Variants of an antibody Fv against a TFIIS family protein

An aspartate near the end of a helix, flanked by an arginine and a lysine, was the most distinctive residue of this site. It belonged to the target, a transcription elongation factor (TFIIS) family protein from Camelineae. Every structure described here, and every gain, loss or lack of effect, was estimated by computation rather than measured.

Target sequence: MAFSDDLPPPPRVNDHVKTRRNRKRRTIKTKQLEELISTATRAAHVARDKGFYIVSPEAIQCVEILRHMRTLPLNARLITKTDGLRVLLFLSKNGNPKIRSESKAVIDHWKSILHTKVH

Starting antibody Fv: VH: QVQLVQSGAEVKKPGSSVKVSCKASGGTFSGYGVHWVRQAPGQGLEWMGIIGIVDGETYYNQRFKGRVTITADESTSTAYMELSSLRSEDTAVYYCARGGDSDSSVTALAVWGQGTLVTVSS VL: DIVMTQTPLSLSVTPGQPASISCRSSQSLDETKKYTYLHWYLQKPGQSPQLLIYEVSNRFSGVPDRFSGSGSGTDFTLKISRVEAEDVGVYYCMQSLQYPYTFGQGTKLEIK

This is the structural model for those sequences.
């Protein structure tokens, strides 16, 4: 089983959302993001010692979560609060080639969100 | 149930190489990494590296500066550790180890070989 | 490399009395709040190391319930509620957060 059946499906991201009152705006909760980060990191650690499989179930699970995280409707506060960028940097240097590539894509996306808020 | 059985003790001269074997019996280590850990007399434990048995990928502790080579033969369930350019400070017991069967124990060293004493003396 | 520091390095205990061993890491072993990559081993005289506790507090199969582990972040503790003669040996903590895996220096437990 790649991961828990209780994970929510990725919400659609709408770039026209202007206020918190807009019903199309869907920001995930801190705990949900923390669990995605934790599950991806765990899967990468387990895969590391299970024979270094590029296509092990745990490696596949990690990649799937990373791809999901690229599509999440996040803000700078959630990214900072979860300390998730530090974990993604670790994976981008220490994962298998696919995990490294997907981690870098999430990092780039999240840095874009952070830079928008700084300005 | 799975047991890791290592090759016997060796006495070596400085500058030579040693190759220690580790064979899984009573089970398989397919799908797991095999770790190597050494212990100099009266000293603590030092992790040397790991090999993934199926894909042959290795990671070495840089303290050995390329003197360690870890290989495996999946068909015989045997891993090997070779240490070259031996020095007197390489005198130690060399252990192989494997992770546990669960996701929560797989990165812990749950199964250990009996150890192989390598003595390096002139 | 993550440095693991154990205290004390030597411990002499009267049978039936508790024992406590501290392990500190040079960086947090929590990748997230959920998982912590800290393990404990016992090496009895003349034997290979054996796993006691994995991921801070989980007893490995066959380990008596007088052994317990606790801690988070950088500070971890192994406790033996009532030391027995067969508990003699050297105790090691180890981190598996990242390669190279690193051990503490060891704590030698002796009976008074």

Residues were numbered sequentially along each chain, not by an antibody scheme. At the start, that aspartate, target Asp49, formed hydrogen bonds with light Tyr99 and Tyr101 and, backbone to backbone, with heavy Gly33. The backbone of light CDR3 bonded to target His45 and Arg48, and light Glu55 made a salt bridge with target Arg42.

1. The mutant with light Tyr35Pro and light Leu97Ile was less likely to bind, by the model. Light Tyr35 had rested against target Arg42, and the backbone of light Leu97 had bonded to target His45 and Arg48. The mutant could not be placed reliably on the target, so its contacts offered no explanation. The starting sequence remained the working design.

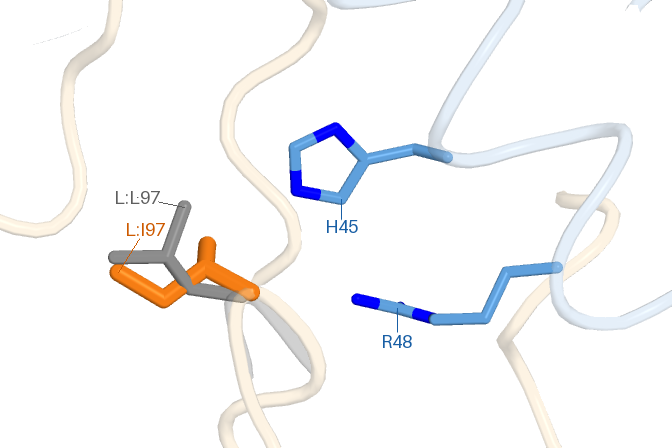
Light Leu97Ile, laid onto the earlier design's pose beside target His45 and Arg48, with the old side chain gray, the new one orange and target residues blue. In every panel, a dashed line is a polar contact in that particular model; a bond that most other predictions lack is treated as absent in the text.

2. Light Thr32Asn with light Leu97Gln was expected to reduce affinity. Light Thr32 had touched target Ser38, while light Leu97 had contributed through its backbone. Both swaps introduced polar amides, but without a trustworthy pose neither could be blamed, and the pair was dropped.

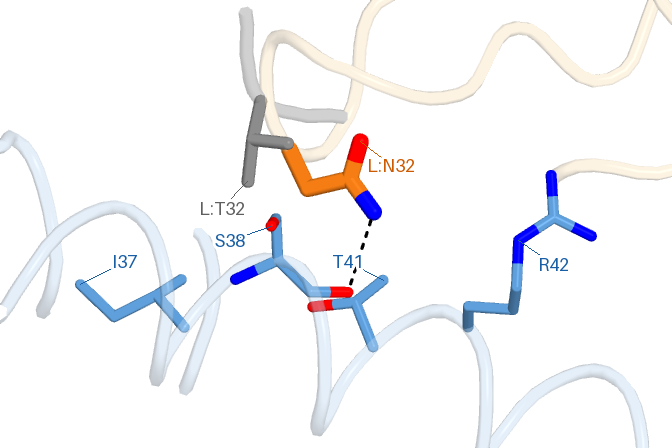
Light Thr32Asn beside target Ile37, Ser38, Thr41 and Arg42.

3. Heavy Ser30Asn and heavy Asp103Tyr together were expected to enhance affinity. In heavy CDR3, Asp103 had formed a salt bridge with target Lys50 but also sat near the like charge of target Glu58. Tyrosine gave up the bridge, kept the backbone hydrogen bond to target Arg42, and lay against target Arg42, Val46 and Glu58. Less repulsion and broader packing plausibly outweighed the losses, which included heavy Asp55's contact with target Phe52 and light Leu97's bond to target His45. Heavy position 30 made no consistent contact either way, though its swap was never tested alone. This mutant became the working design.

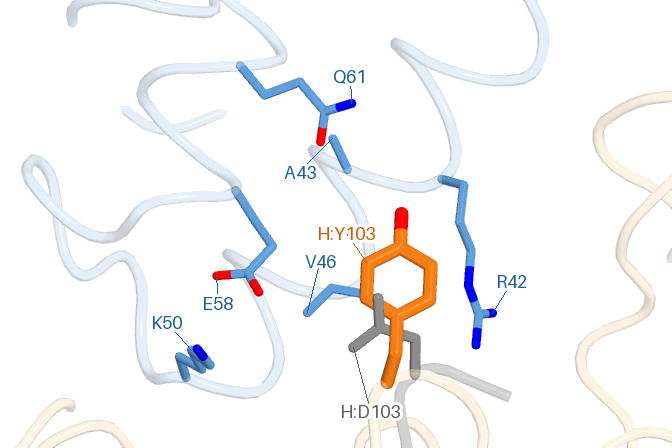
Heavy Asp103Tyr among target Arg42, Val46, Lys50 and Glu58.

4. Light Glu31Trp with light Tyr101Lys was expected to help. In light CDR1, Glu31 had touched target Thr41 and made a backbone hydrogen bond to target Arg86. Tryptophan lost that bond but spread across target Thr41, His45, Arg86, Val87 and Phe90, a patch with enough nonpolar surface to suit a ring. In light CDR3, Lys101 replaced a hydrogen bond to target Asp49 with a salt bridge. Light Tyr37 and Leu97 also gained hydrogen bonds to target His45, although heavy Glu57 left target Phe52 and light Gln98 left target Phe90. Either swap could have supplied the benefit, and both were carried forward.

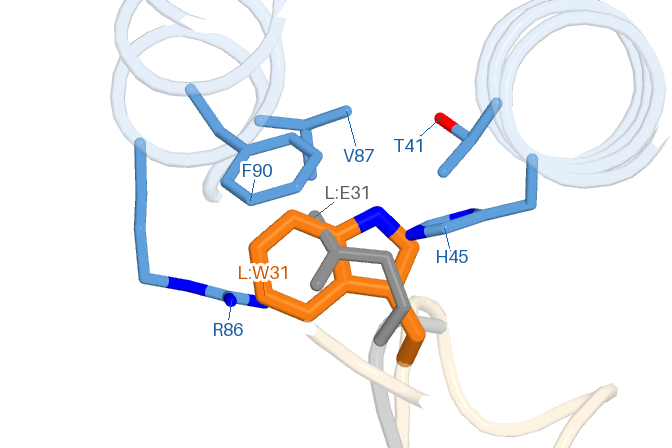
Light Glu31Trp with target Thr41, His45, Arg86, Val87 and Phe90.

5. Heavy Ser104Tyr with light Ser96Tyr was expected to reduce affinity sharply. The backbone bonds survived, from heavy position 104 to target Arg42 and from light position 96 to target Arg48. Light Tyr96 added a hydrogen bond to target Arg42, but light Tyr37 lost its hold on that arginine, and light Trp31 came away from target His45. The added bulk may have displaced better interactions than it supplied. Neither swap was kept.

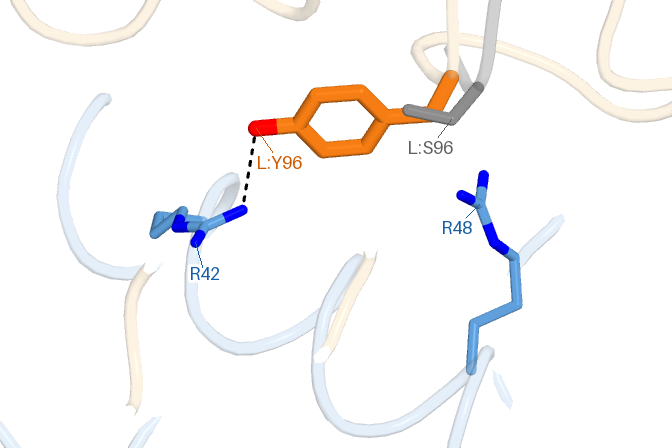
Light Ser96Tyr with target Arg42 and Arg48.

6. Light Ser96Asp and light Leu97Ile left predicted affinity about the same. Both positions kept their backbone bonds, which do not need a particular side chain. Light Asp96 gained a salt bridge with target Arg48 but also approached target Asp49, so attraction and repulsion may have cancelled. The bond from light Tyr37 to target His45 was lost as well. The working design stayed as it was.

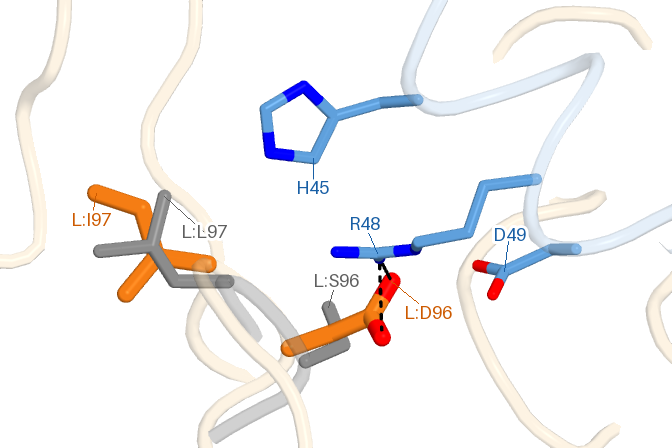
Light Leu97Ile and Ser96Asp beside target His45, Arg48 and Asp49.

7. Heavy Ser105Tyr was expected neither to help nor to hurt appreciably. The serine had only grazed target Arg42, and the much larger tyrosine did no more, suggesting that this heavy CDR3 position had little access to the target. The swap was not retained.

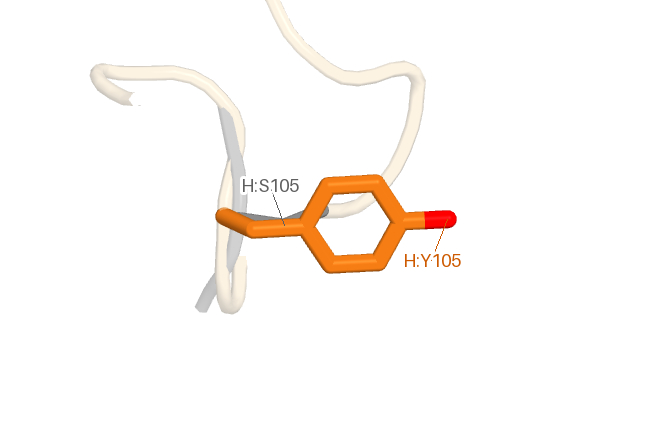
Heavy Ser105Tyr, with no target residue near enough to be drawn.

8. With heavy Gly33Tyr and heavy Ile50Tyr, the antibody was far less likely to bind, by the model. Both original residues had met target Asp49, the glycine through its backbone and the isoleucine by packing. Such a close approach probably left little room for aromatic rings, although no dependable pose emerged to confirm this. The mutant was set aside.

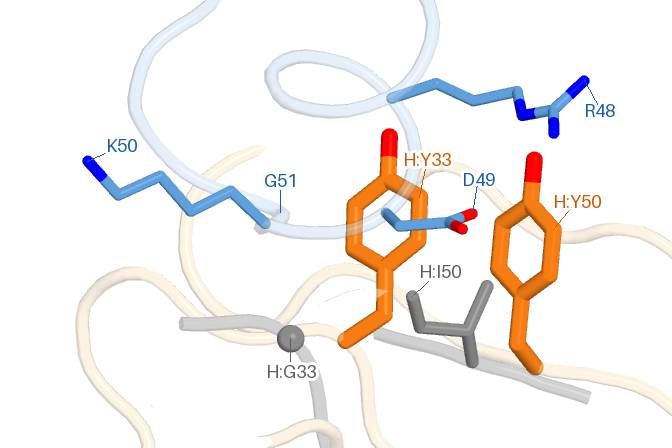
Heavy Gly33Tyr and Ile50Tyr near target Arg48, Asp49, Lys50 and Gly51.

9. Heavy Gly33Tyr, paired with heavy Tyr59Trp, was expected to hurt badly. Heavy Tyr59 had made no lasting contact with the target, and the mutant's placement was again uncertain. The swap shared with the previous mutant cast suspicion on crowding at target Asp49, but it was never isolated. The working design was unchanged.

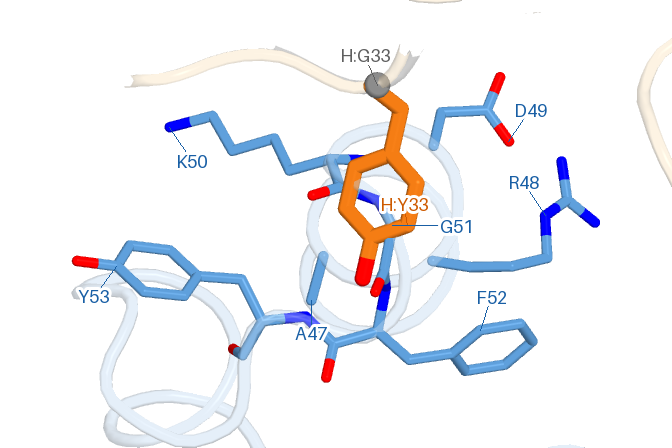
Heavy Gly33Tyr, laid onto the earlier design's pose beside target Ala47 through Tyr53.

10. Light Tyr37Phe was expected to reduce affinity greatly. This light CDR1 tyrosine had both packed against and hydrogen-bonded to target Arg42 and His45. Phenylalanine kept only the packing with target His45, and heavy Tyr103 also lost its backbone bond to target Arg42. Since the swap removed just a hydroxyl, that group appeared to organize this polar part of the interface. The tyrosine stayed.

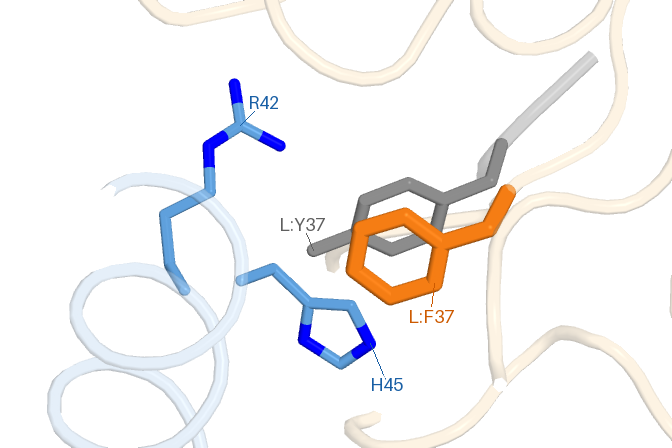
Light Tyr37Phe beside target Arg42 and His45.

11. The model made the mutant with heavy Thr107Arg and light Tyr35Arg much less likely to bind. Heavy Thr107 had lain against target Asp49, and light Tyr35 against target Arg42. Arginine might have been too long for the first site or repelled at the second, but there was no reliable pose in which to check. Both swaps were discarded.

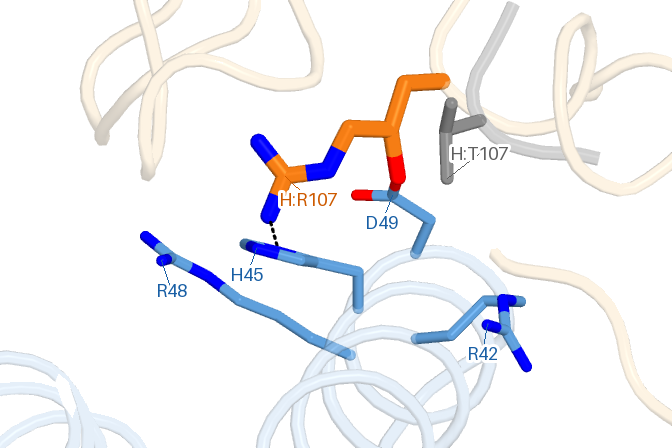
Heavy Thr107Arg with target Arg42, His45, Arg48 and Asp49.

12. Heavy Asp55Leu made little difference to predicted affinity. In heavy CDR2, the aspartate had leaned on target Tyr53, which leucine scarcely reached. Heavy Glu57 picked up contact with target Phe52 while light Trp31 lost contact with target His45, perhaps an even trade. The working design kept its aspartate.

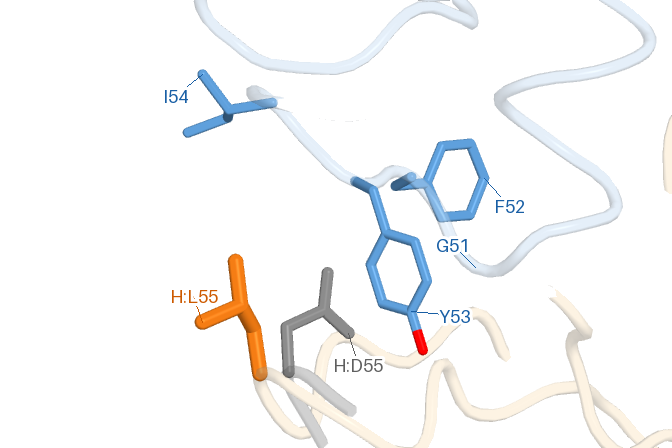
Heavy Asp55Leu beside target Gly51, Phe52, Tyr53 and Ile54.

13. Light Tyr37Arg was expected to hurt severely. The tyrosine's contacts with target Arg42 and His45 gave way to a complex that could not be modelled with confidence. Arginine can donate hydrogen bonds, but it lacks the phenol ring and would bring a positive charge toward target Arg42, a likely mismatch. It was not adopted.

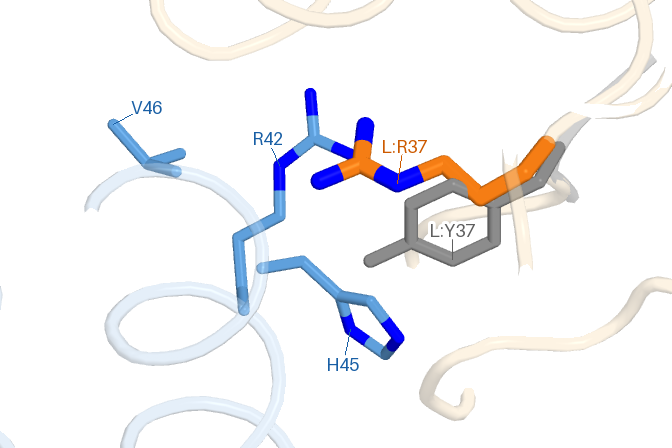
Light Tyr37Arg, laid onto the earlier design's pose near target Arg42, His45 and Val46.

14. Combining heavy Gly31Ser with light Tyr37Arg made binding far less likely, by the model. Heavy Gly31 had only brushed target Lys50, and the mutant found no convincing position on the target. The light swap had already been very damaging alone, so little could be learned about the serine. Neither was kept.

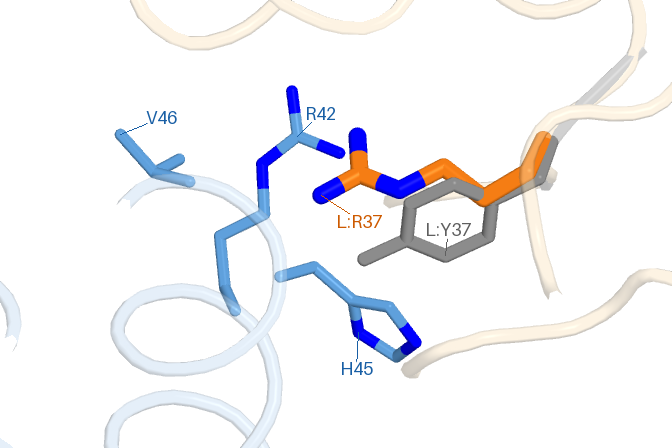
Light Tyr37Arg from the paired mutant, laid onto the earlier design's pose with target Arg42, His45 and Val46.

15. Heavy Val106Tyr with light Glu55Trp was expected to reduce affinity steeply. Heavy Tyr106 preserved the valine's contact with target Val46 and reached target Lys50 too. In light CDR2, however, tryptophan gave up the salt bridge and hardly met target Arg42, and light Tyr37 and heavy Tyr103 lost their hydrogen bonds to the same arginine. Disruption of that network seemed the likelier cause, though the swaps were not separated. The working design stood.

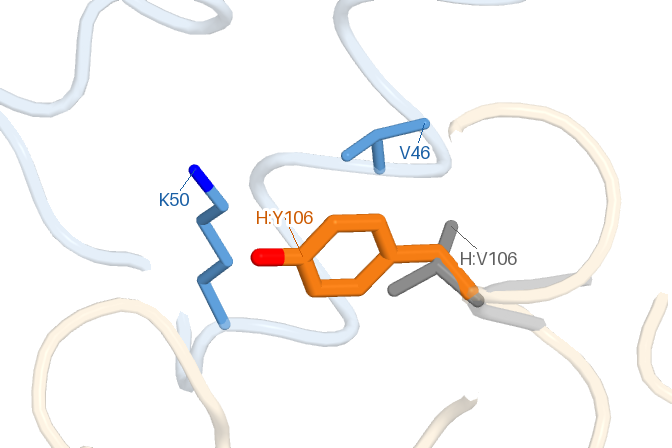
Heavy Val106Tyr beside target Val46 and Lys50.

16. Light Trp31Leu was expected to enhance affinity greatly. Leucine gave up the tryptophan's packing against target His45 and Arg86, kept target Thr41, Val87 and Phe90, and restored the backbone bond to target Arg86. It thus seemed to combine nonpolar contact like tryptophan's with the backbone geometry that glutamate had allowed. Light Thr32 gained contact with target Val87 while losing a hydrogen bond to target Ser38, and heavy Tyr103 left target Arg42 to pack and hydrogen-bond with target Glu58. This mutant became the working design.

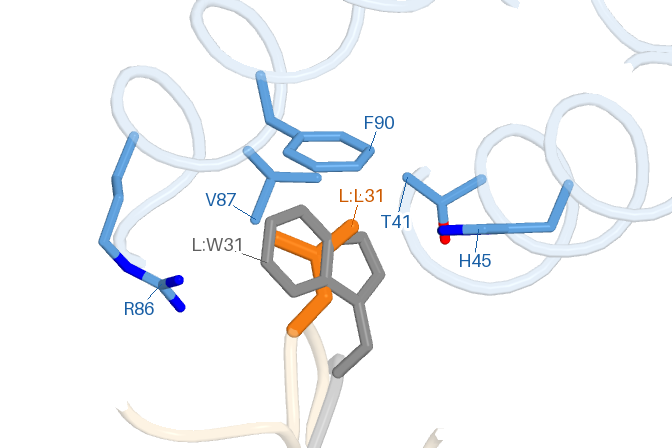
Light Trp31Leu with target Thr41, His45, Arg86, Val87 and Phe90.

17. Light Leu31Pro with light Lys34Pro was expected to hurt a great deal. Light Pro31 lost the leucine's packing and only skimmed target Arg86, while light position 34 stayed marginal to target Ser38. Hydrogen bonds from light Tyr37 to target His45 and from heavy Tyr103 to target Glu58 also disappeared. Proline restricts the backbone and has no amide hydrogen to donate, so the pair may have reshaped light CDR1. Both swaps were rejected.

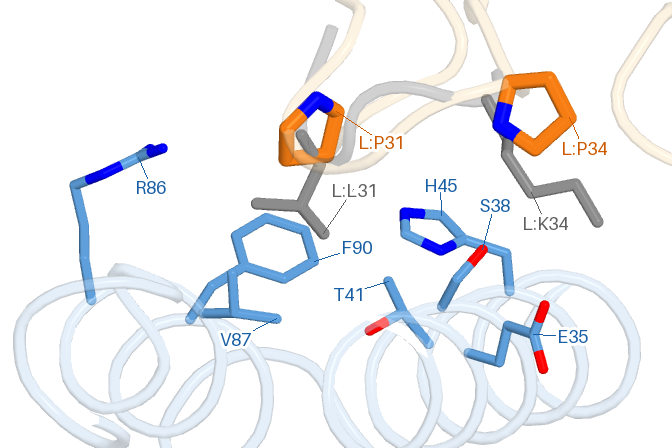
Light Leu31Pro and Lys34Pro near target Ser38, Thr41, Arg86, Val87 and Phe90.

The best design overall was mutant 16, which was far more likely to bind than the start, by the model, and had a confidently predicted interface. Relative to the start, it carried heavy Ser30Asn, heavy Asp103Tyr, light Glu31Leu and light Tyr101Lys.

Final sequence: VH: QVQLVQSGAEVKKPGSSVKVSCKASGGTFNGYGVHWVRQAPGQGLEWMGIIGIVDGETYYNQRFKGRVTITADESTSTAYMELSSLRSEDTAVYYCARGGDSYSSVTALAVWGQGTLVTVSS VL: DIVMTQTPLSLSVTPGQPASISCRSSQSLDLTKKYTYLHWYLQKPGQSPQLLIYEVSNRFSGVPDRFSGSGSGTDFTLKISRVEAEDVGVYYCMQSLQYPKTFGQGTKLEIK

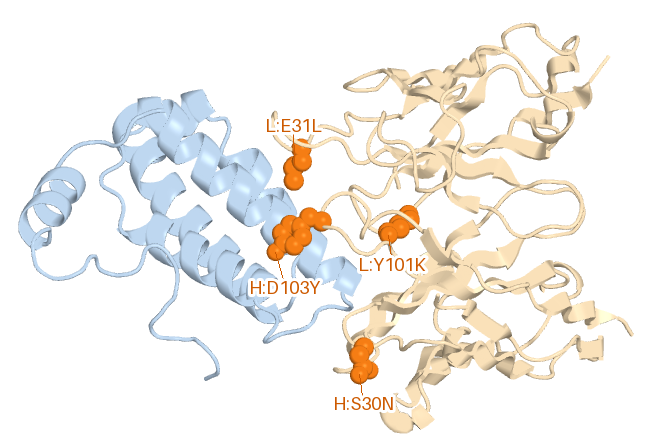
The whole final complex, with the target pale blue, the binder pale orange and side chains that differ from the start as orange spheres.

The predictions favored a binder that combined nonpolar packing with well-placed polar partners. The clearest evidence came from single swaps: light position 31 did best with leucine against target Thr41, Val87 and Phe90, and light position 37 needed tyrosine, hydroxyl included, for target Arg42 and His45. Paired swaps suggested a neutral aromatic at heavy 103 by target Val46 and Glu58, lysine at light 101 for target Asp49, an acid at light 55 for target Arg42, and glycine at heavy 33, where the backbones met. Light 96 and 97 held target Arg48 through their backbone. The predictions argued against bulky heavy-chain residues around target Asp49, prolines in light CDR1, and positive charge or extra bulk that disturbed the light-chain partners of target Arg42.